# Tuning an antibody Fv against an Anaerococcus SH3 domain-containing protein

The target is an SH3 domain-containing protein from Anaerococcus, possibly a single domain of it: MTYNPQHIEIKENKKSKYIDEEVQINGLYETIEDAKMYSKADDSTAFDSLDKGSVVTILEEAEKGFVRVDYNGNQAYVKVSLLKGI

The starting antibody Fv is: VH: EVQLQQSGPGLVKPSQTLSLTCAISGDLDSKTIDLWNWIRQSPSRGLEWLGRTYYYKRWHNDYAVSVKSRITINPDTSKNQFSLQLNSVTPEDTAVYYCARLPVPRYGQPPGEPNIVWGQGTMVTVSS VL: QAVVTQPASVSGSPGQSITISCTGTSSDVGGLAEVSWYQQHPGKAPKLIIYENSKRPSGISYRFSGSKSGNTASLTISGLQAEDEANYYCSSNLDFTSFGGGTKVTVL

Predicted structure:
């Protein structure tokens, strides 16, 4: 998918955006609810949390619905379903 | 294009508050979210990011862990400026302070060449 | 916390090529990290010379090239000139949160 000027205007849909939209590496994303931070792309590795409305940069698409993000120079994995592009 | 002009005192006494201002001039691109950063540089610490402010639905702040308890960065949209306040300074806060703009394309916009802009730098000495 | 490591100094003669390394983890330098390089002359702010590992902003000489292999990013300056004498910093990304310690380049 090329970077398309037809940006989807309806971003408030409460369903996950991962299936409907391509992840933009190095793009800014906002948490749509409180989101756990994980040290690996693995549900057992949670070590912290991001409040709803936190802004992160996506660095990498990972397995199991995780993405690796940067938040204030700290890297972690977050469920992509909890992020929307901004 | 966009220019950043810094101002503020170059000498601050220990335990007082360091206060700097960065004035923004030029045209901003509505297709980016502009991150307004403060960075400092000293021989002992090198280049060190302190924090940023930016607008998305509301003003956000991100602060480096090392200074989070002492730092405040505020936008002043009426003067087209943003400021740094660093409380309870010690001689270890002696550094050249820079403001810097990092524009990030909004979601759905094509990536472009980063147009990073730095202020001229302000030498701040913390000394009695 | 991203950590990148650079040599303290590198020197070369005019006309030669030099390379500055920037080493870190697969997260900080390798993998999908997008390493940036800055040049800083004395008394001046840093200037971006390489972003996204290898791209040059407009106005940056072709003599500057960036590359990455494994967990090491490299800045190569070819055709070394006196004005290249400066400090050079790498960062694991563009957002200012992870600078290396800097490398002083001396032109002999």

The site lies mostly on the target's strands. It mixes hydrophobic side chains (Leu28, Tyr29, Val55, Leu59) with polar and charged ones (Asn26, Glu30, Glu60, Arg68, Gln75), and loops add residues such as Ile25, Asn72 and the terminal Ile86.

Binder residues carry H: or L: for the heavy or light chain, and target residues have no prefix. Numbering runs sequentially along each chain, without an antibody scheme. All structures and outcomes here are computed predictions, not measurements. Each round makes replacements in the template, the best design so far. At first that is the starting Fv, which has no reliable placement on the target.

## Round 1: H:R106W + L:L32N

An arginine in CDR-H3 becomes tryptophan, and a leucine in CDR-L1 becomes asparagine. Without a dependable pose, neither old residue has assignable contacts.

The pair ranks lower than the template. Its pose is also uncertain, so contacts offer no explanation, and neither replacement can be blamed alone.

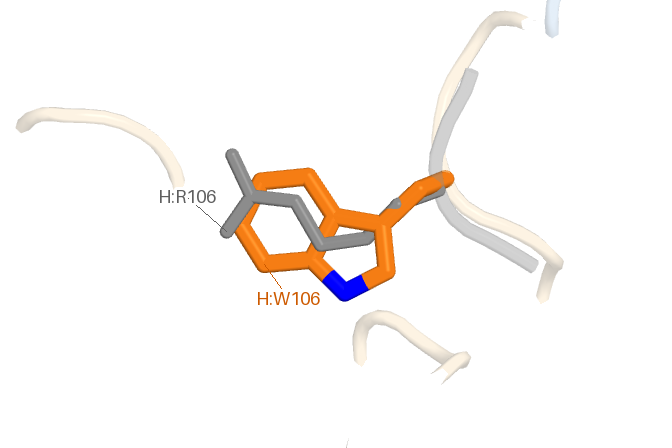
H:R106W with the old binder laid onto the new pose and no target residue in range; close-ups show the old side chain gray, the new one orange and target residues blue. Only one of the repeated predictions is pictured each time, with dashes for its possible hydrogen bonds; the text follows the consensus of the predictions, so the two can differ.

## Round 2: L:S27T

Threonine adds a methyl group to L:Ser27 in CDR-L1, whose partners are unknown.

The ranking hardly moves, and serine stays. L:Thr27 rests against target Arg68, but that contact brings no evident advantage.

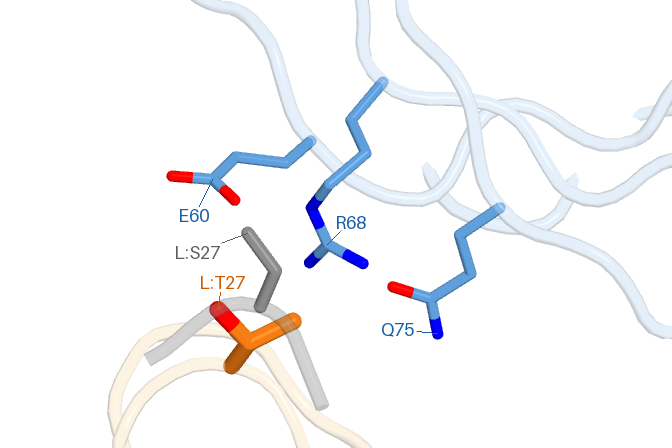
L:S27T with target Glu60, Arg68 and Gln75.

## Round 3: H:Y54D

In CDR-H2, the aromatic H:Tyr54, which has no trustworthy contacts, gives way to a short, negatively charged aspartate.

This is expected to hurt and is dropped. The variant has no settled pose either, so the loss of aromatic surface is only a possible cause.

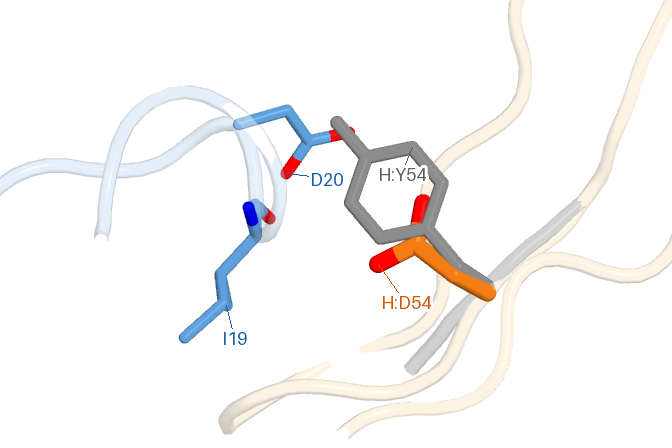
H:Y54D with target Ile19 and Asp20, the old binder laid onto the new pose.

## Round 4: H:Y56L

Leucine replaces H:Tyr56 in the same loop, keeping hydrophobic character while removing the ring and hydroxyl. What the tyrosine touches is unresolved.

The design ranks lower, so tyrosine remains. The leucine's placement is too uncertain to show which lost feature matters.

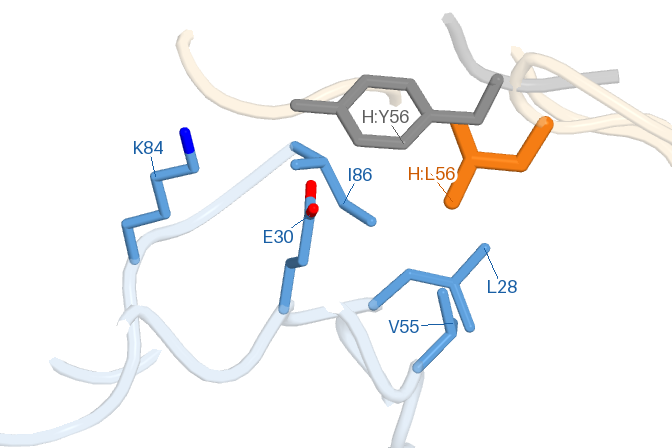
H:Y56L with target Leu28, Glu30, Val55, Lys84 and Ile86.

## Round 5: H:H60Q + H:Y107K

H:His60 in CDR-H2 becomes glutamine, while H:Tyr107 in CDR-H3 becomes lysine. Neither has defined partners in the template.

Together they are expected to hurt, and the template stands. Trading a ring for a flexible cation is the larger chemical change, but the pose remains unreliable and the two effects cannot be separated.

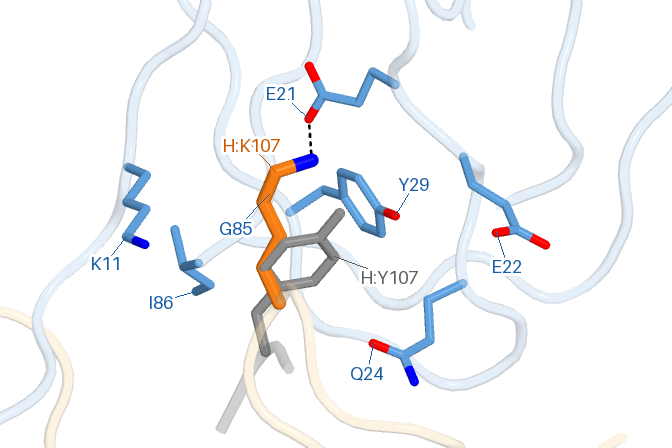
H:Y107K with target Lys11, Glu21, Glu22, Gln24, Tyr29, Gly85 and Ile86.

## Round 6: H:Y56W

H:Tyr56, still without assignable contacts, is replaced by the larger aromatic tryptophan.

Tryptophan ranks lower and yields no dependable pose. With leucine also behind tyrosine, hydrophobicity alone seems insufficient here, and tyrosine's shape or hydroxyl may matter.

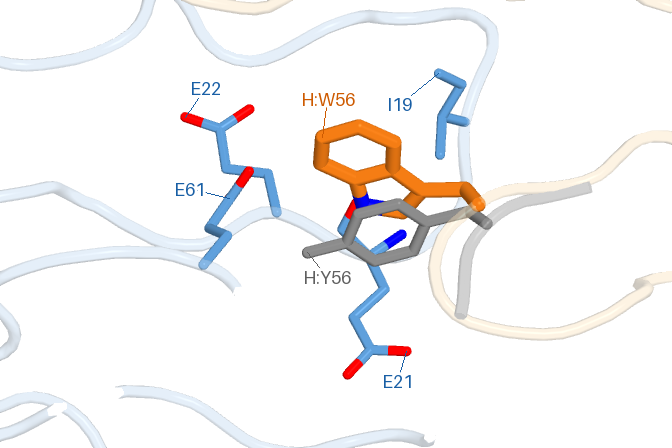
H:Y56W with target Ile19, Glu21, Glu22 and Glu61, the old binder overlaid on the new pose.

## Round 7: H:P111A

Alanine removes the backbone constraint of H:Pro111 in CDR-H3, another residue whose position relative to the target is unclear.

The result is about level, and proline is retained. H:Ala111 makes no consistent contact with the target, which may explain the indifference.

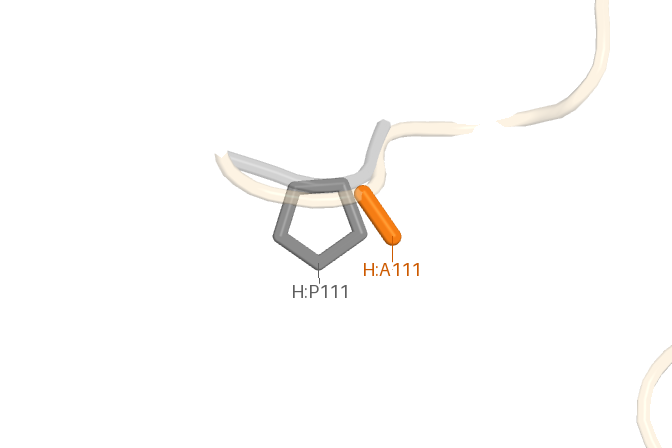
H:P111A with the old binder laid onto the new pose and no target residue near enough to draw.

## Round 8: H:Y54F

Phenylalanine removes just the hydroxyl from H:Tyr54, whose contacts in the starting design are undetermined.

This replacement is expected to help, and the variant becomes the template. H:Phe54 packs against target Val55 in a pose that can now be interpreted. A plain ring plausibly suits valine's nonpolar surface better than a ring with a hydroxyl to satisfy, or the charged aspartate of round 3.

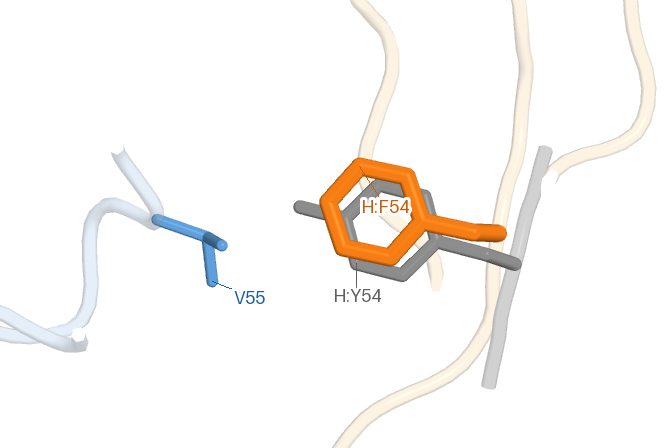
H:Y54F with target Val55.

## Round 9: L:L32I

L:Leu32 in CDR-L1 lies against target Ile25. Isoleucine keeps its size but moves the branch point next to the backbone.

The design ranks far higher and is carried forward. L:Ile32 has a backbone hydrogen bond to Arg68, and the pose shifts. H:Leu28 and H:Trp36 now meet Tyr3, and H:Tyr55 meets Pro5. Meanwhile H:Tyr56 leaves Glu30, H:His60 loses its packing on Val55, and H:Tyr63 loses a backbone hydrogen bond to Asn72. The benefit may come from how the loop and the whole Fv sit, more than from any one side-chain contact.

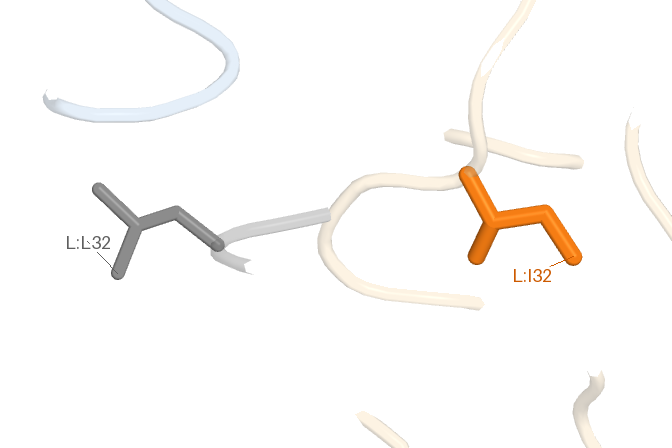
L:L32I with the old binder overlaid on the new pose and no target residue within drawing distance.

## Round 10: H:F54Y

This replacement restores the hydroxyl to H:Phe54, which sits on Val55, now with L:Ile32 present.

The reversal ranks far lower, so phenylalanine stays. Tyrosine still reaches Val55, but the pose moves again. The H:Leu28 and H:Trp36 contacts with Tyr3 disappear, as does that of H:Trp49 with Asn72. Earlier pairings return: H:Tyr56 with Glu30, H:Tyr63 with Asn72, and light position 32 with Ile25. The hydroxyl is thus disfavored in two backgrounds, perhaps because accommodating it requires a different seating.

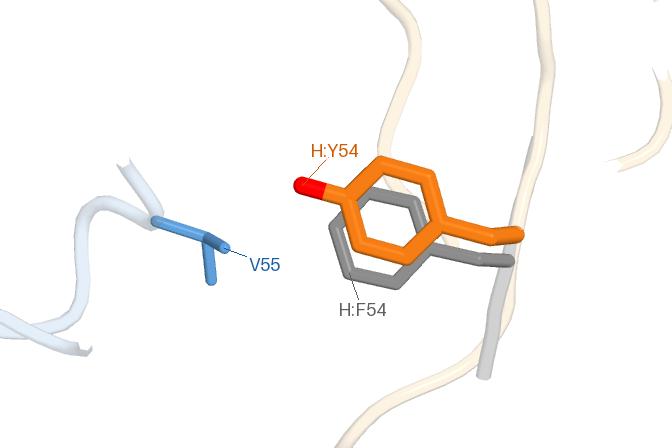
H:F54Y with target Val55.

## Round 11: L:E34T

L:Glu34 in CDR-L1 packs against Ile25 and hydrogen-bonds to Asn26. Its replacement, threonine, is shorter and uncharged.

This is expected to hurt a great deal and is discarded. L:Thr34 keeps the bond to Asn26 but loses Ile25. The contacts of L:Ala2 with Gln75 and L:Val29 with Ser39 also go, along with the L:Gly31 backbone bond to Gln75. Glutamate's length probably lets it pack and hydrogen-bond at once, although its charge could also contribute.

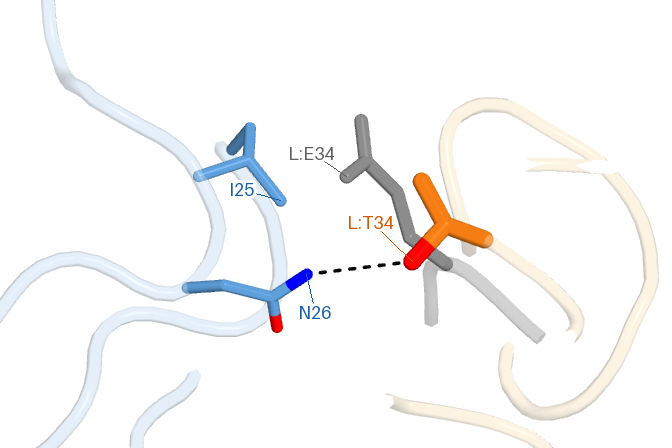
L:E34T with target Ile25 and Asn26.

## Round 12: L:G30S

Serine adds a small side chain to L:Gly30, a CDR-L1 residue with a backbone hydrogen bond to Gln75.

The two designs rank about equally, and glycine is kept. L:Ser30 only grazes Arg68, and the light chain loses the same outlying Gln75 and Ser39 contacts as in round 11. In exchange, H:Tyr56 meets Glu30, H:Val104 meets Gly27, and L:Val29 gains a backbone hydrogen bond to Arg68. The gains and losses appear to cancel.

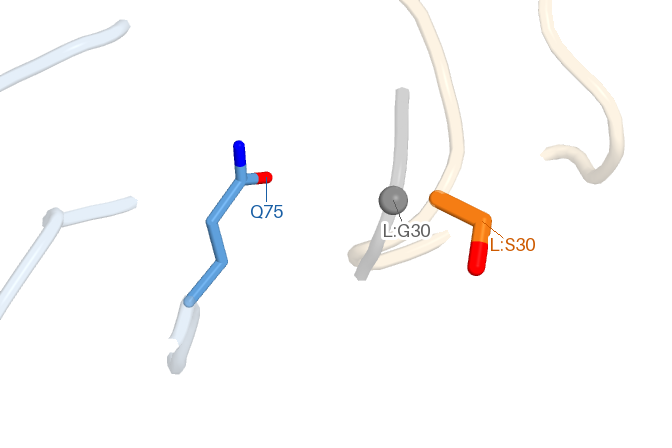
L:G30S with target Gln75.

## Round 13: H:N61F

H:Asn61 in CDR-H2 has no persistent contact with the target. It is replaced by phenylalanine.

The variant ranks lower and is set aside. The ring finds no steady partner either, so contacts do not explain the drop. An exposed hydrophobic group or a disturbed loop could be responsible.

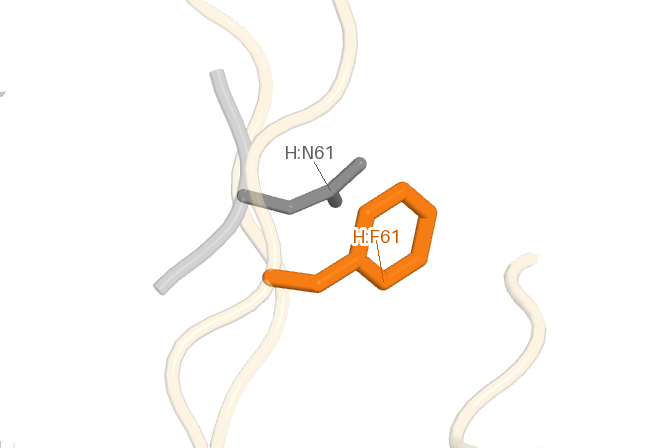
H:N61F, with no target residue close enough to show.

## Round 14: H:H60Q + L:D28G

H:His60, which brushes Gly53 and Val55, becomes glutamine. L:Asp28, in marginal contact with Ser39, Lys40, Arg68, Gln75 and Tyr77, becomes glycine.

The combination ranks higher, and both replacements enter the template. H:Gln60 just reaches Val55, while L:Gly28 has no lasting contact. Elsewhere H:Tyr56 regains Glu30, and L:Gly31 loses its backbone bond to Gln75. Glycine might let CDR-L1 settle more easily, but neither replacement is tested alone. Round 5 cannot decide the matter, since H:H60Q has a different partner and template there.

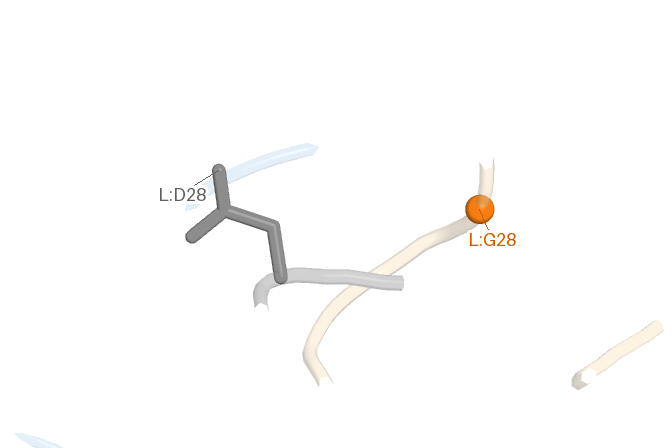
L:D28G with the old binder laid onto the new pose and no target residue in range.

## Round 15: H:F54W + H:Y107L

Tryptophan replaces H:Phe54 on Val55, and leucine replaces H:Tyr107. That tyrosine packs against Gln24, Tyr29, Gly85 and Ile86, hydrogen-bonds to the Glu22 backbone, and shares a backbone-to-backbone bond with Ile86.

The pair is expected to hurt badly and is not kept. H:Trp54 still lies on Val55. H:Leu107 retains only Gly85 and the backbone bond with Ile86, and H:Trp49 loses Asn72. The reduced CDR-H3 footprint is a plausible cause, though tryptophan's bulk may share the blame.

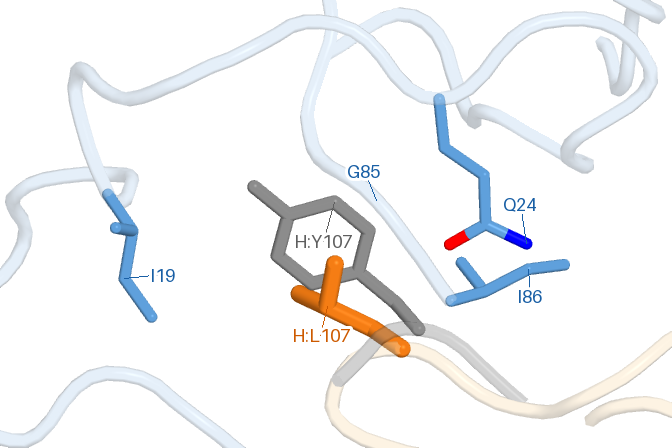
H:Y107L with target Ile19, Gln24, Gly85 and Ile86, the old binder overlaid on the new pose.

## Round 16: L:I32D

In the current template, L:Ile32 only skims Glu60 and Arg68. Aspartate puts a negative charge there.

The ranking is essentially unchanged, so isoleucine remains. L:Asp32 packs against Ile25 and Glu60 and hydrogen-bonds to the Glu61 backbone, but sits near that residue's negative charge. Backbone bonds form from L:Ser27 to Arg68 and from L:Leu94 to Asn26, while L:Val29 loses Gln75, Ala76 and Tyr77. New bonds may offset the repulsion and lost packing. The tie also suggests that this position does not require a hydrophobic side chain.

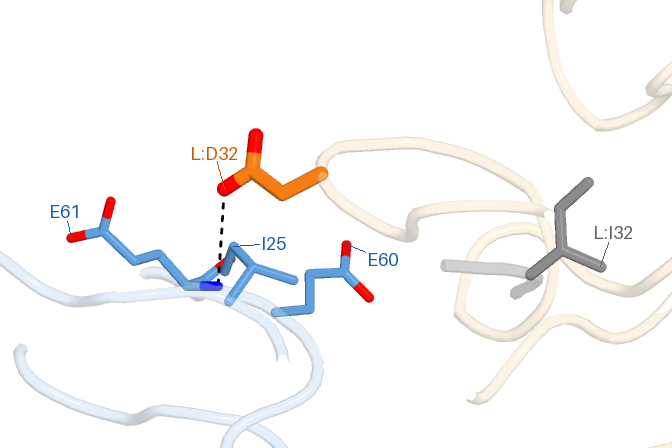
L:I32D with target Ile25, Glu60 and Glu61, the old binder laid onto the new pose.

## Round 17: H:F54Q

A flexible, polar glutamine takes the place of the H:Phe54 ring on Val55.

Glutamine ranks far lower, leaving the template intact. It makes only glancing contact with Leu28 and Val55. As a single replacement, it supports the inference that this patch favors a broad nonpolar surface.

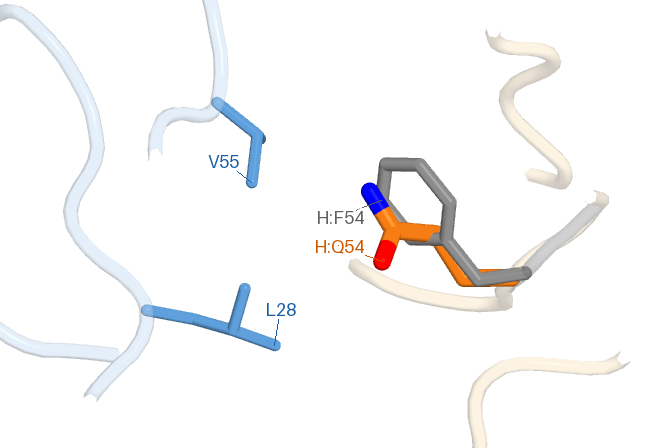
H:F54Q with target Leu28 and Val55.

## Round 18: H:F54G + L:I32F

Glycine removes the H:Phe54 side chain from Val55, while phenylalanine replaces L:Ile32, which lightly touches Glu60 and Arg68.

These replacements are expected to hurt severely, and neither is adopted. H:Gly54 has no stable contact, and L:Phe32 makes a backbone hydrogen bond to Arg68. Losing the ring on Val55 would fit round 17, but a cost from the light-chain replacement cannot be excluded.

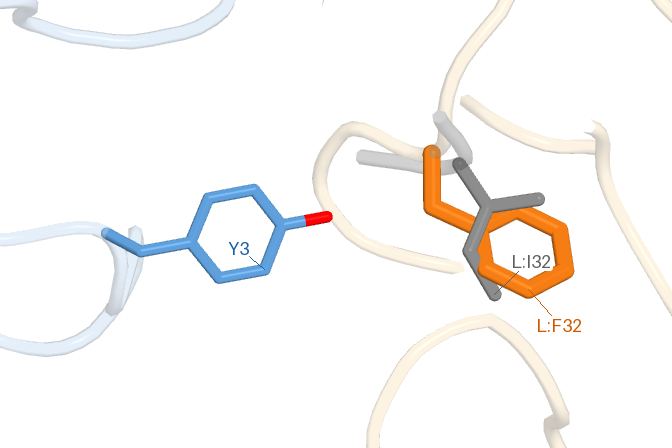
L:I32F with target Tyr3, the old binder overlaid on the new pose.

## The best design and what the predictions favor

The best design is the template from round 14, carrying H:Y54F + H:H60Q + L:D28G + L:L32I. It ranks far higher than the start, and its interface is predicted with confidence.

Its sequence is: VH: EVQLQQSGPGLVKPSQTLSLTCAISGDLDSKTIDLWNWIRQSPSRGLEWLGRTFYYKRWQNDYAVSVKSRITINPDTSKNQFSLQLNSVTPEDTAVYYCARLPVPRYGQPPGEPNIVWGQGTMVTVSS VL: QAVVTQPASVSGSPGQSITISCTGTSSGVGGIAEVSWYQQHPGKAPKLIIYENSKRPSGISYRFSGSKSGNTASLTISGLQAEDEANYYCSSNLDFTSFGGGTKVTVL

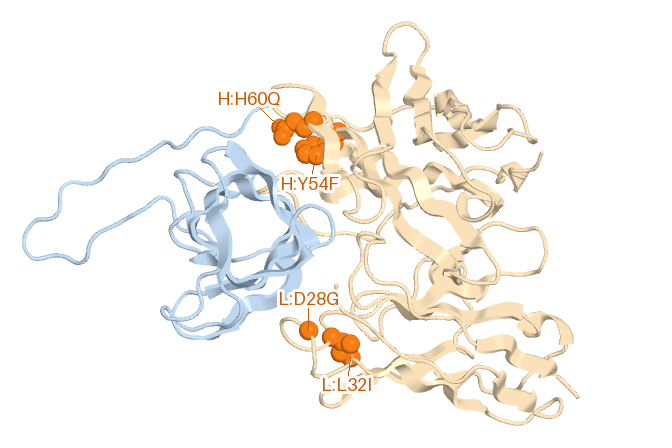
The whole final complex, with the target pale blue, the binder pale orange and side chains that differ from the start as orange spheres.

On the heavy chain, the predictions most clearly favor phenylalanine at position 54, against Val55. Nearby, H:Tyr56 packs against Glu30, Val55 and Ile86 and hydrogen-bonds to Glu30, a double role that suits a ring with a hydroxyl. H:Lys57 forms a salt bridge with Glu30, though it lies near the like-charged Lys84. H:Ile33 and H:Val104 cover Leu28, and framework residues H:Trp49 and H:Asp62 meet Asn72. H:Tyr107 spans Gln24, Tyr29 and the end of the target chain and looks worth keeping, although it is only ever replaced in pairs.

On the light chain, they favor a long polar side chain, glutamate, at position 34 to engage both Ile25 and Asn26. Isoleucine is strongly preferred to leucine at position 32, probably through the pose, and aspartate does about as well as isoleucine. Small residues supply much of the remaining contact: L:Val29 lies on the patch around Gln75 and Tyr77, L:Gly31 has a backbone bond to Arg68, and L:Ala33 joins L:Asn93 on Leu59.

The predictions argue against polar groups at H:Phe54, even a single hydroxyl, and against leucine or tryptophan at H:Tyr56. They also disfavor shortening L:Glu34 to threonine, or placing phenylalanine at H:Asn61, where it finds no steady partner on the target.